# Mutations in a minibinder against a DUF433 domain-containing protein

The target is a DUF433 domain-containing protein from Planctomycetota.

Target sequence: MSAIAWPMIAIDAQGIAYVEGTRIKVIEIALDRIAHHWDVDEIRRQHPQLSLVQIHAALAYYYDNQSDCDRLIQARDQTAEALRRELENSQVQRKLR

Starting binder: SLSISELKFRFKRFKKELFATIKRLAEEIIANGGGDPELIEILKKHIKVFLILLKDDSDEEERRIAEKIYEEVVLKQ

A model of the two together, with the target as the first chain:
Amino acid sequence: MSAIAWPMIAIDAQGIAYVEGTRIKVIEIALDRIAHHWDVDEIRRQHPQLSLVQIHAALAYYYDNQSDCDRLIQARDQTAEALRRELENSQVQRKLR
Amino acid sequence: SLSISELKFRFKRFKKELFATIKRLAEEIIANGGGDPELIEILKKHIKVFLILLKDDSDEEERRIAEKIYEEVVLKQ
Repeated sequence: MSAIAWPMIAIDAQGIAYVEGTRIKVIEIALDRIAHHWDVDEIRRQHPQLSLVQIHAALAYYYDNQSDCDRLIQARDQTAEALRRELENSQVQRKLR
Repeated sequence: SLSISELKFRFKRFKKELFATIKRLAEEIIANGGGDPELIEILKKHIKVFLILLKDDSDEEERRIAEKIYEEVVLKQ
């Protein structure tokens, strides 16, 4: 739980952090930096609508809220895997005919 | 459990494969003259999932293409 007010970061009703005024989640920027190993200039190039200040705000939020954000990253993967299986089941049912 | 990097790789691979599948389904529907309701429902579901994934891994060009396919292939008769 963060005690710091975060300008440029908006939290939705489900507790998901976004760069304020955009559809870009903080965890997307965190994954770009940490998992994809992009520096801030590459992140800016991939998200040209974001300013450097917004990217740094997202990363600062991530590091101050890392356990919650890492949990959300894991939940994102679990959701994607469930969706993948649902689509595969759809295709298998068609082929069984 | 998978590392953060492995989770990102798996997510990106799924998104890439799903986008390719959407384009193949659309081409198949167009090539068959449209109107196979089962193929249209399969395509619709794949596009909806892809748009969900785009909320977590943004790409404005992919969004535009997926939405255009939905409008032109799924919504048209």

All structures and effects below are computed by a structure prediction model rather than measured, and real binding may differ.

## Trial 1: I4->Y/F14->D

The predicted effect of I4->Y/F14->D is strongly negative. In the starting binder, both residues lie on helix 1, with I4 against target I73 and F14 against target A80, R84 and L87. The variant cannot be placed reliably on the target. A charged aspartate probably suits that largely nonpolar patch poorly, but the tyrosine may also contribute.

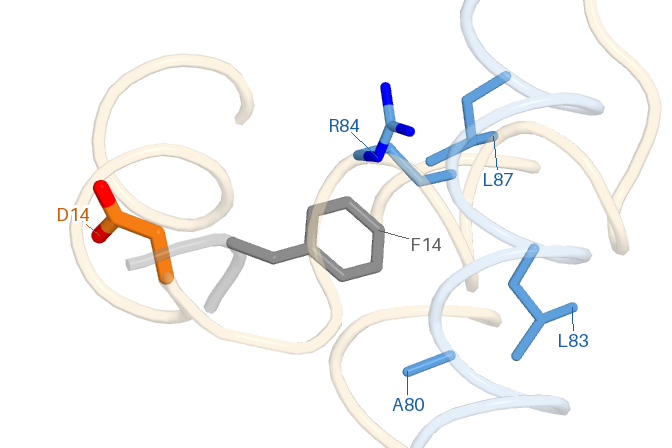
F14->D laid onto the earlier pose near target A80, L83, R84 and L87, with the old side chain gray, the new one orange and target residues blue. Dashes in these pictures mark polar contacts in a single prediction; some don't hold up in repeat predictions, and the text doesn't count them.

## Trial 2: F11->Y

F11->Y leaves the prediction essentially unchanged. Either ring on helix 1 rests against target R76 and A80, so the site appears to accept a hydroxyl without rewarding it. Elsewhere, binder I4 and F9 gain contacts while D56 loses touch with target R76. The starting design remains the running best.

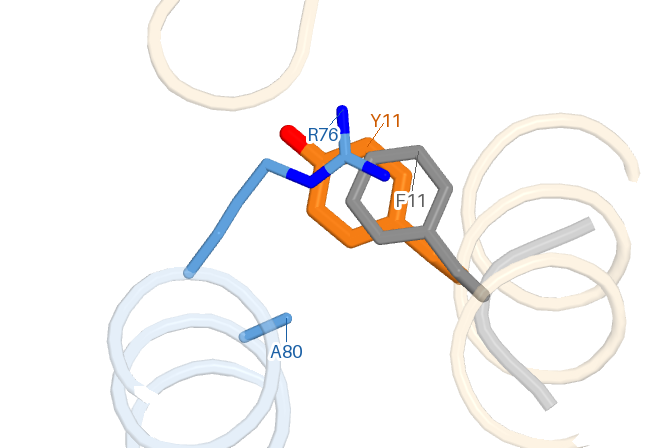
F11->Y beside target R76 and A80.

## Trial 3: E60->W

E60->W is expected to hurt. The glutamate on helix 3 forms a salt bridge with target R23, whereas tryptophan finds no lasting partner. The hydrogen bond from binder H46 to target Q91 also disappears. A bulky, uncharged ring may be a poor match for this spot near an arginine.

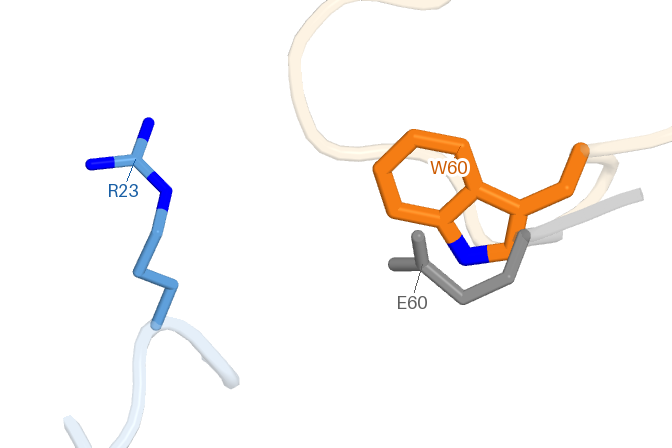
E60->W near target R23.

## Trial 4: E38->Q

E38->Q has a neutral predicted effect. The amide on helix 2 cannot keep the glutamate's salt bridge with target R94, and the binder adopts a different pose. The bridge seems dispensable here, though the new pose complicates the comparison. The mutation is not kept.

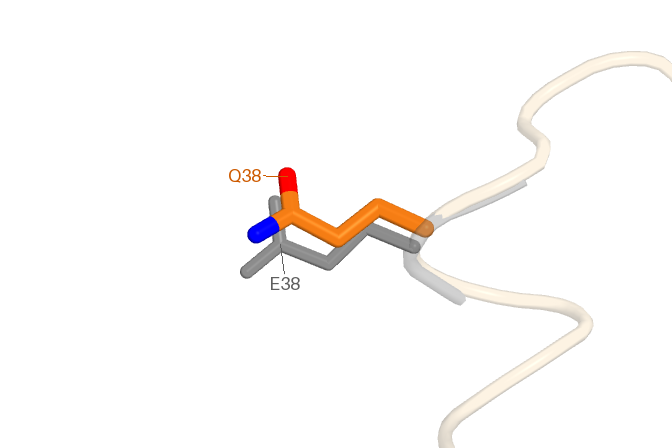
E38->Q with the old binder laid onto the new pose and no target residue close enough to draw.

## Trial 5: H46->Y

H46->Y is expected to hurt severely. The histidine on helix 2 lies against target L87 and Q91 and hydrogen-bonds to the latter. With tyrosine, no dependable pose emerges. The longer ring may not fit the space, although there is no reliable structure to confirm this.

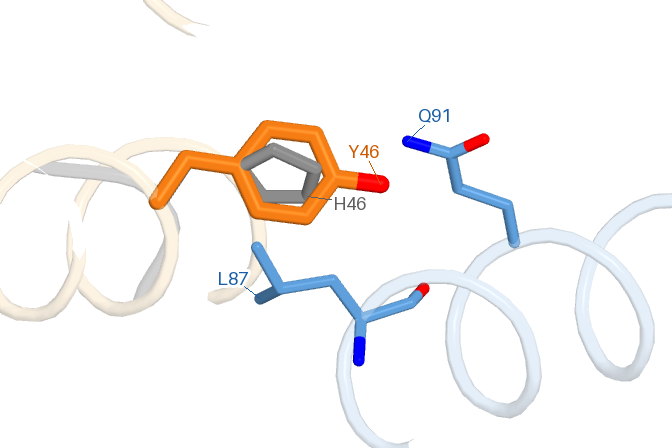
H46->Y laid onto the earlier pose beside target L87 and Q91.

## Trial 6: L39->F

For L39->F, the predicted effect is negative. Leucine on helix 2 touches target R94, while phenylalanine meets target K95 instead. Binder D36 loses its salt bridge with R94, and binder D56 loses contact with target R76. The larger side chain may disturb the seating of the binder, despite some new packing elsewhere.

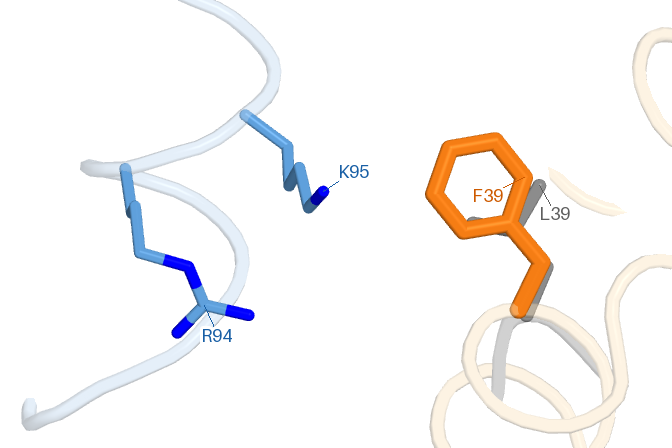
L39->F near target R94 and K95.

## Trial 7: K8->M/E60->D

K8->M/E60->D is expected to help, and it becomes the running best. Binder K8 on helix 1 lies against target L31, A35 and H36 and pairs with target D32. Methionine gives up that salt bridge and settles among target I27, L31 and I73, a nonpolar setting suited to its flexible, uncharged chain.

The shorter D60 loses the bridge to target R23, so that bridge is evidently not essential. The pose shifts, bringing binder I4 to target D70 and binder F9 to target A35 and H36. Better packing at position 8 is a plausible explanation, but neither mutation is tested alone.

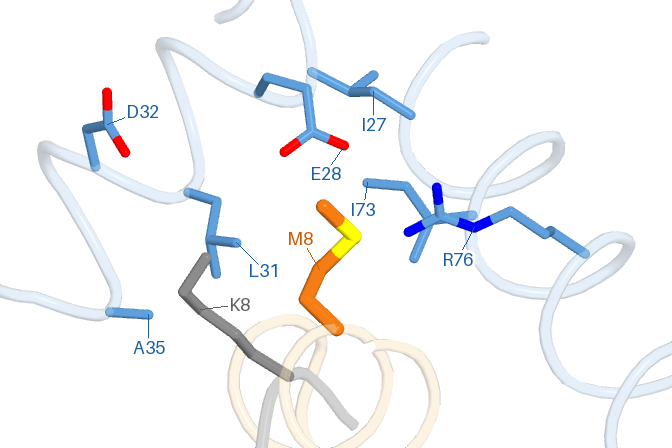
K8->M among target I27, L31, D32, A35 and I73.

## Trial 8: I52->P

The predicted effect of I52->P is negative. In the running best, I52 on helix 2 packs against target L83. Proline loses this contact, the pose moves, and the neighbouring binder L53 leaves target A80. Proline lacks the backbone hydrogen that a helix needs, so it probably distorts the helix as well as removing hydrophobic surface.

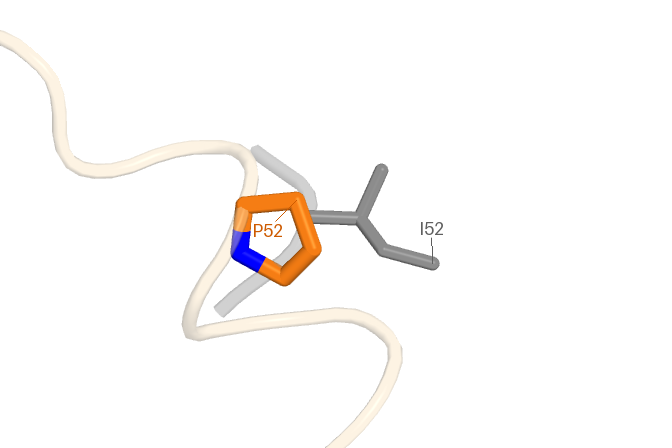
I52->P with the old binder laid onto the new pose and no target residue within drawing distance.

## Trial 9: M8->A/D57->E

M8->A/D57->E makes little predicted difference and is not retained. Alanine keeps contact with target L31 but cannot reach target I27 or I73. In the binder loop, E57 preserves the aspartate's salt bridge with target K25 while approaching the like charge of target E28. Methionine's extra packing may matter little, unless the second mutation offsets its loss.

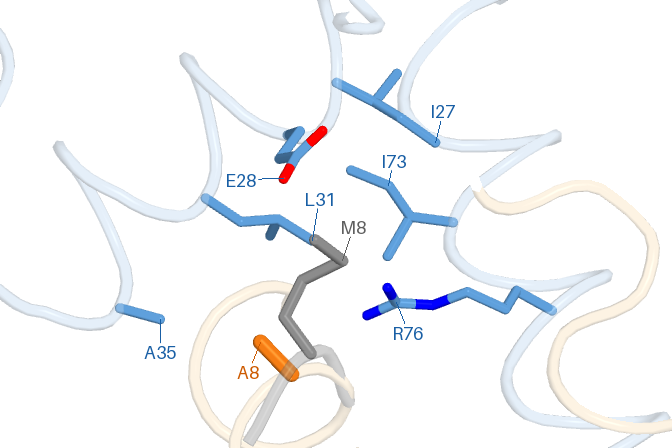
M8->A near target I27, L31 and I73.

## Trial 10: M8->H

M8->H has a positive predicted effect and gives the new running best, with D60 carried along. Histidine leaves target I27 and I73, packs against target L31 and A35, and hydrogen-bonds to target H36 and R76. Binder I4 also reaches target I34, and binder S58 gains a hydrogen bond to target E28.

The site offers both nonpolar surface and polar partners. A compact ring that can donate and accept hydrogen bonds probably uses this mixture better than methionine does.

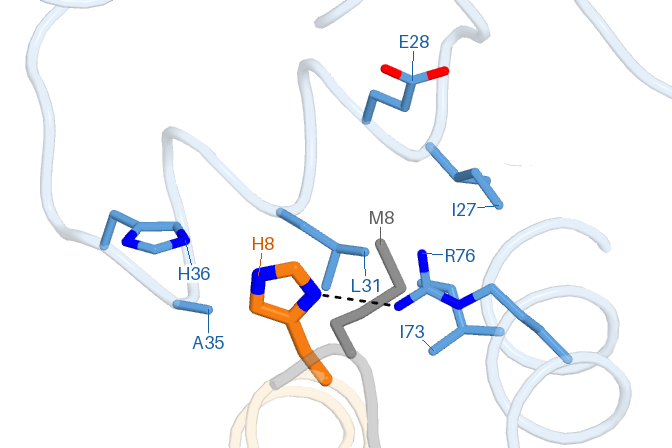
M8->H among target L31, A35, H36 and R76.

## Trial 11: F14->L

F14->L is expected to hurt. Leucine on helix 1 touches the same target residues as phenylalanine, A80 and R84, so the contacts alone do not explain the result. A broad, flat ring may cover the alanine and the arginine side chain more completely.

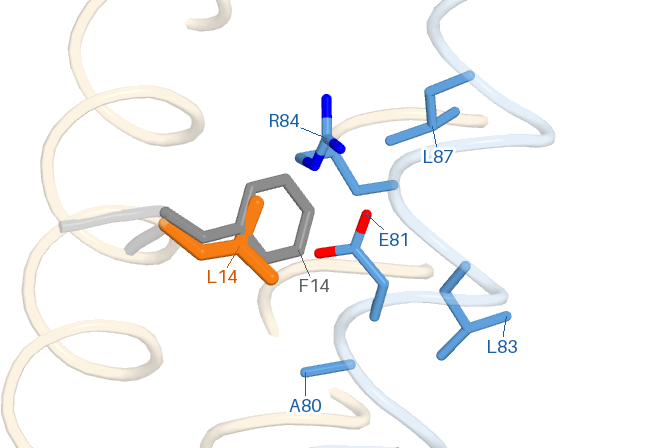
F14->L beside target A80, R84 and L87.

## Trial 12: S5->Q/E38->N

With S5->Q/E38->N, the predicted effect is negative. The small S5 on helix 1 sits against target A35, and binder E38 now forms salt bridges with target R94 and R97. Neither replacement holds a contact, and the binder takes another pose. Losing the charge at 38 was tolerated in trial 4, which casts some suspicion on the larger Q5, but the background and the substitution differ.

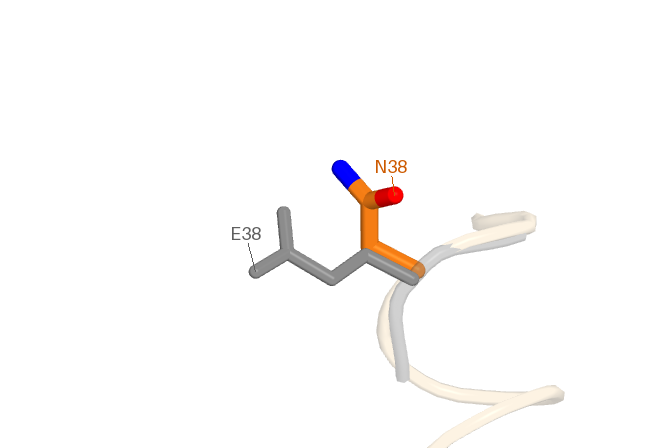
E38->N with the old binder laid onto the new pose and no target residue near enough to show.

## Trial 13: R24->T

No appreciable change is predicted for R24->T. Neither side chain at this helix 1 position makes a persistent contact with the target, which probably explains the indifference. The running best keeps R24.

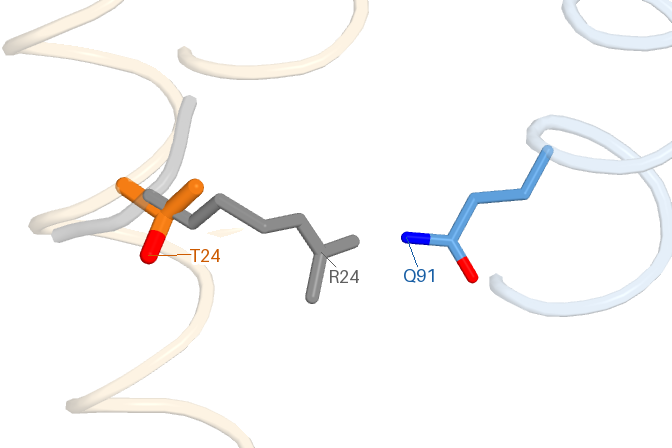
R24->T with target Q91.

## Trial 14: L7->I/F14->I

L7->I/F14->I is expected to hurt. On helix 1, I7 keeps leucine's contacts with target Q74 and D77 and adds I73, while I14 adds target E81 to A80 and R84. However, binder R10 loses its salt bridge with E81, and binder I4 leaves target I34. The outcome fits a preference for the ring at 14, though isoleucine's weaker helix propensity could matter at either position.

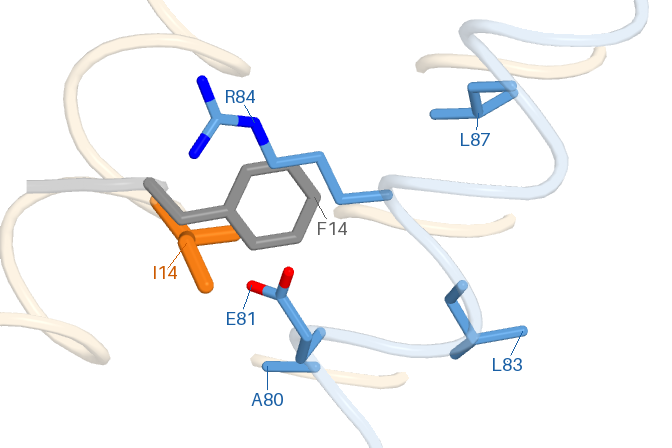
F14->I beside target A80, E81 and R84.

## Trial 15: F14->M/E38->Q

The predicted effect of F14->M/E38->Q is strongly negative. Binder M14 touches target A80, E81 and R84, while binder Q38 loses the salt bridges with target R94 and R97. Binder I4 and R10 also lose some packing. Weakening both helices' contacts at once may explain the large drop, but the share of each mutation is unknown.

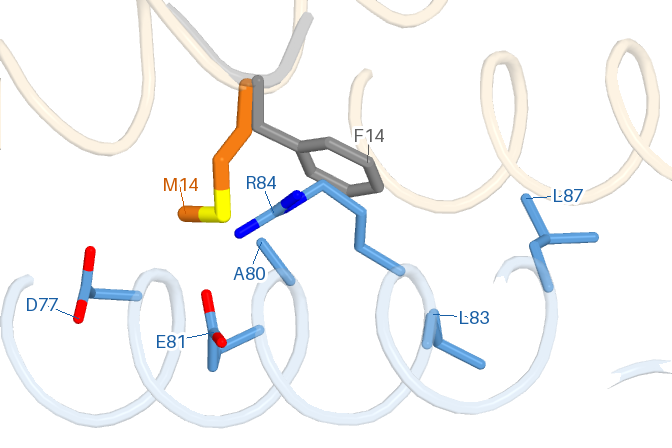
F14->M near target A80, E81 and R84.

## Trial 16: F11->Y/D56->L

F11->Y/D56->L is expected to hurt. Binder Y11 again preserves the contacts with target R76 and A80. At the end of helix 2, L56 trades the aspartate's salt bridge with target K25 for a backbone hydrogen bond to it and packing against target R76 and T79. Because F11->Y alone was neutral on the starting design, the lost charge at 56 is the likelier cause, even though binder D57 now pairs with R76.

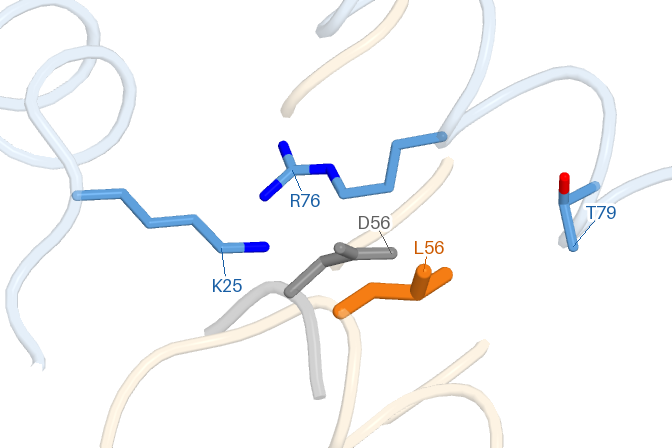
D56->L beside target K25, R76 and T79.

## Trial 17: H8->Y/E38->D

The prediction for H8->Y/E38->D is about level with the running best, which stays in place. Binder Y8 keeps the packing against target L31 and A35 and the hydrogen bond to target H36, but not the bond to target R76. The shorter binder D38 no longer holds target R94 or R97. Another polar ring thus seems acceptable at 8 and the bridges at 38 optional, although opposing effects could cancel.

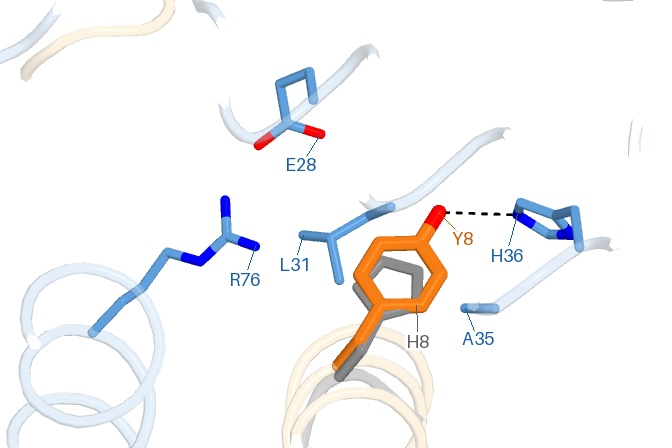
H8->Y among target L31, A35, H36 and R76.

## Trial 18: R10->L

R10->L has a negative predicted effect. The arginine on helix 1 forms salt bridges with target D77 and E81, whereas leucine makes no stable contact. Binder I4 and L7 also lose their contacts with target I34 and Q74, respectively. This acidic patch appears to need a long, positively charged partner.

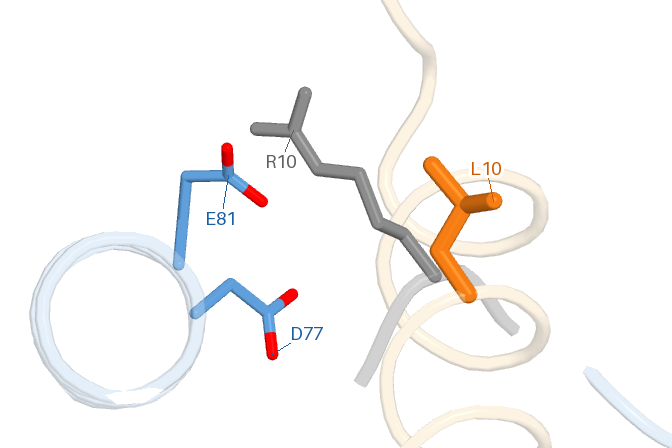
R10->L near target D77 and E81.

## Trial 19: L39->V

L39->V is predicted to be neutral and is not kept. In the running best, L39 on helix 2 only grazes target R94, and valine makes no regular contact. Binder I4 and K45 lose some packing without evident cost. Together with trial 6, this suggests that the position tolerates a smaller side chain better than a larger one.

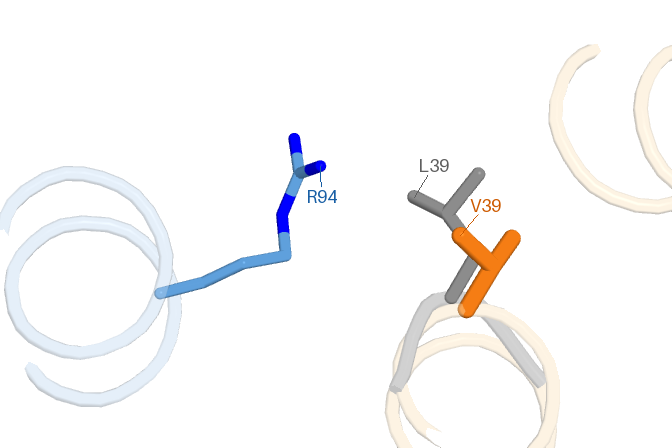
L39->V near target R94.

## Final design

The best design overall comes from trial 10 and differs from the start by K8->H/E60->D. Its modelled interface is confident, and its predicted standing is far above that of the starting binder.

Final binder: SLSISELHFRFKRFKKELFATIKRLAEEIIANGGGDPELIEILKKHIKVFLILLKDDSDDEERRIAEKIYEEVVLKQ

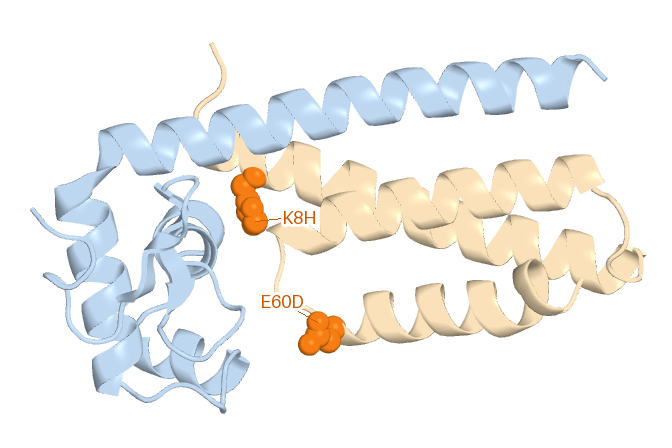
The final complex, with the target pale blue, the binder pale orange and the side chains that differ from the start as orange spheres.

## What the predictions favor against this target

Binder helix 1 carries much of the interface. At position 8, the predictions favor histidine, which packs against target L31 and A35 while hydrogen-bonding to target H36 and R76; tyrosine may also serve. They favor arginine at 10, facing target D77 and E81, and an aromatic ring at 11, against target R76 and A80. Position 14 does best with phenylalanine over target A80 and R84: every variant replacing it fares worse, though only leucine is tested alone. Binder I4, L7 and F9 supply further packing, and the small S5 rests against target A35.

On helix 2, the predictions favor histidine at 46, beside target L87, and probably an acidic residue at 56, facing target K25. Hydrophobic V49, I52 and L53 cover target L83 and its neighbours, although of these only position 52 is varied. Binder position 24 and a smaller residue at 39 appear to matter little, and the salt bridges from 38 and 60 can be lost in some designs without a net penalty.

The changes to avoid are bulky aromatics at binder positions 39, 46 and 60, proline at 52, and loss of the charge at 10 or the ring at 14. Added contacts do not by themselves improve the prediction, which seems to depend more on matching each side chain's shape and charge to its patch of the target.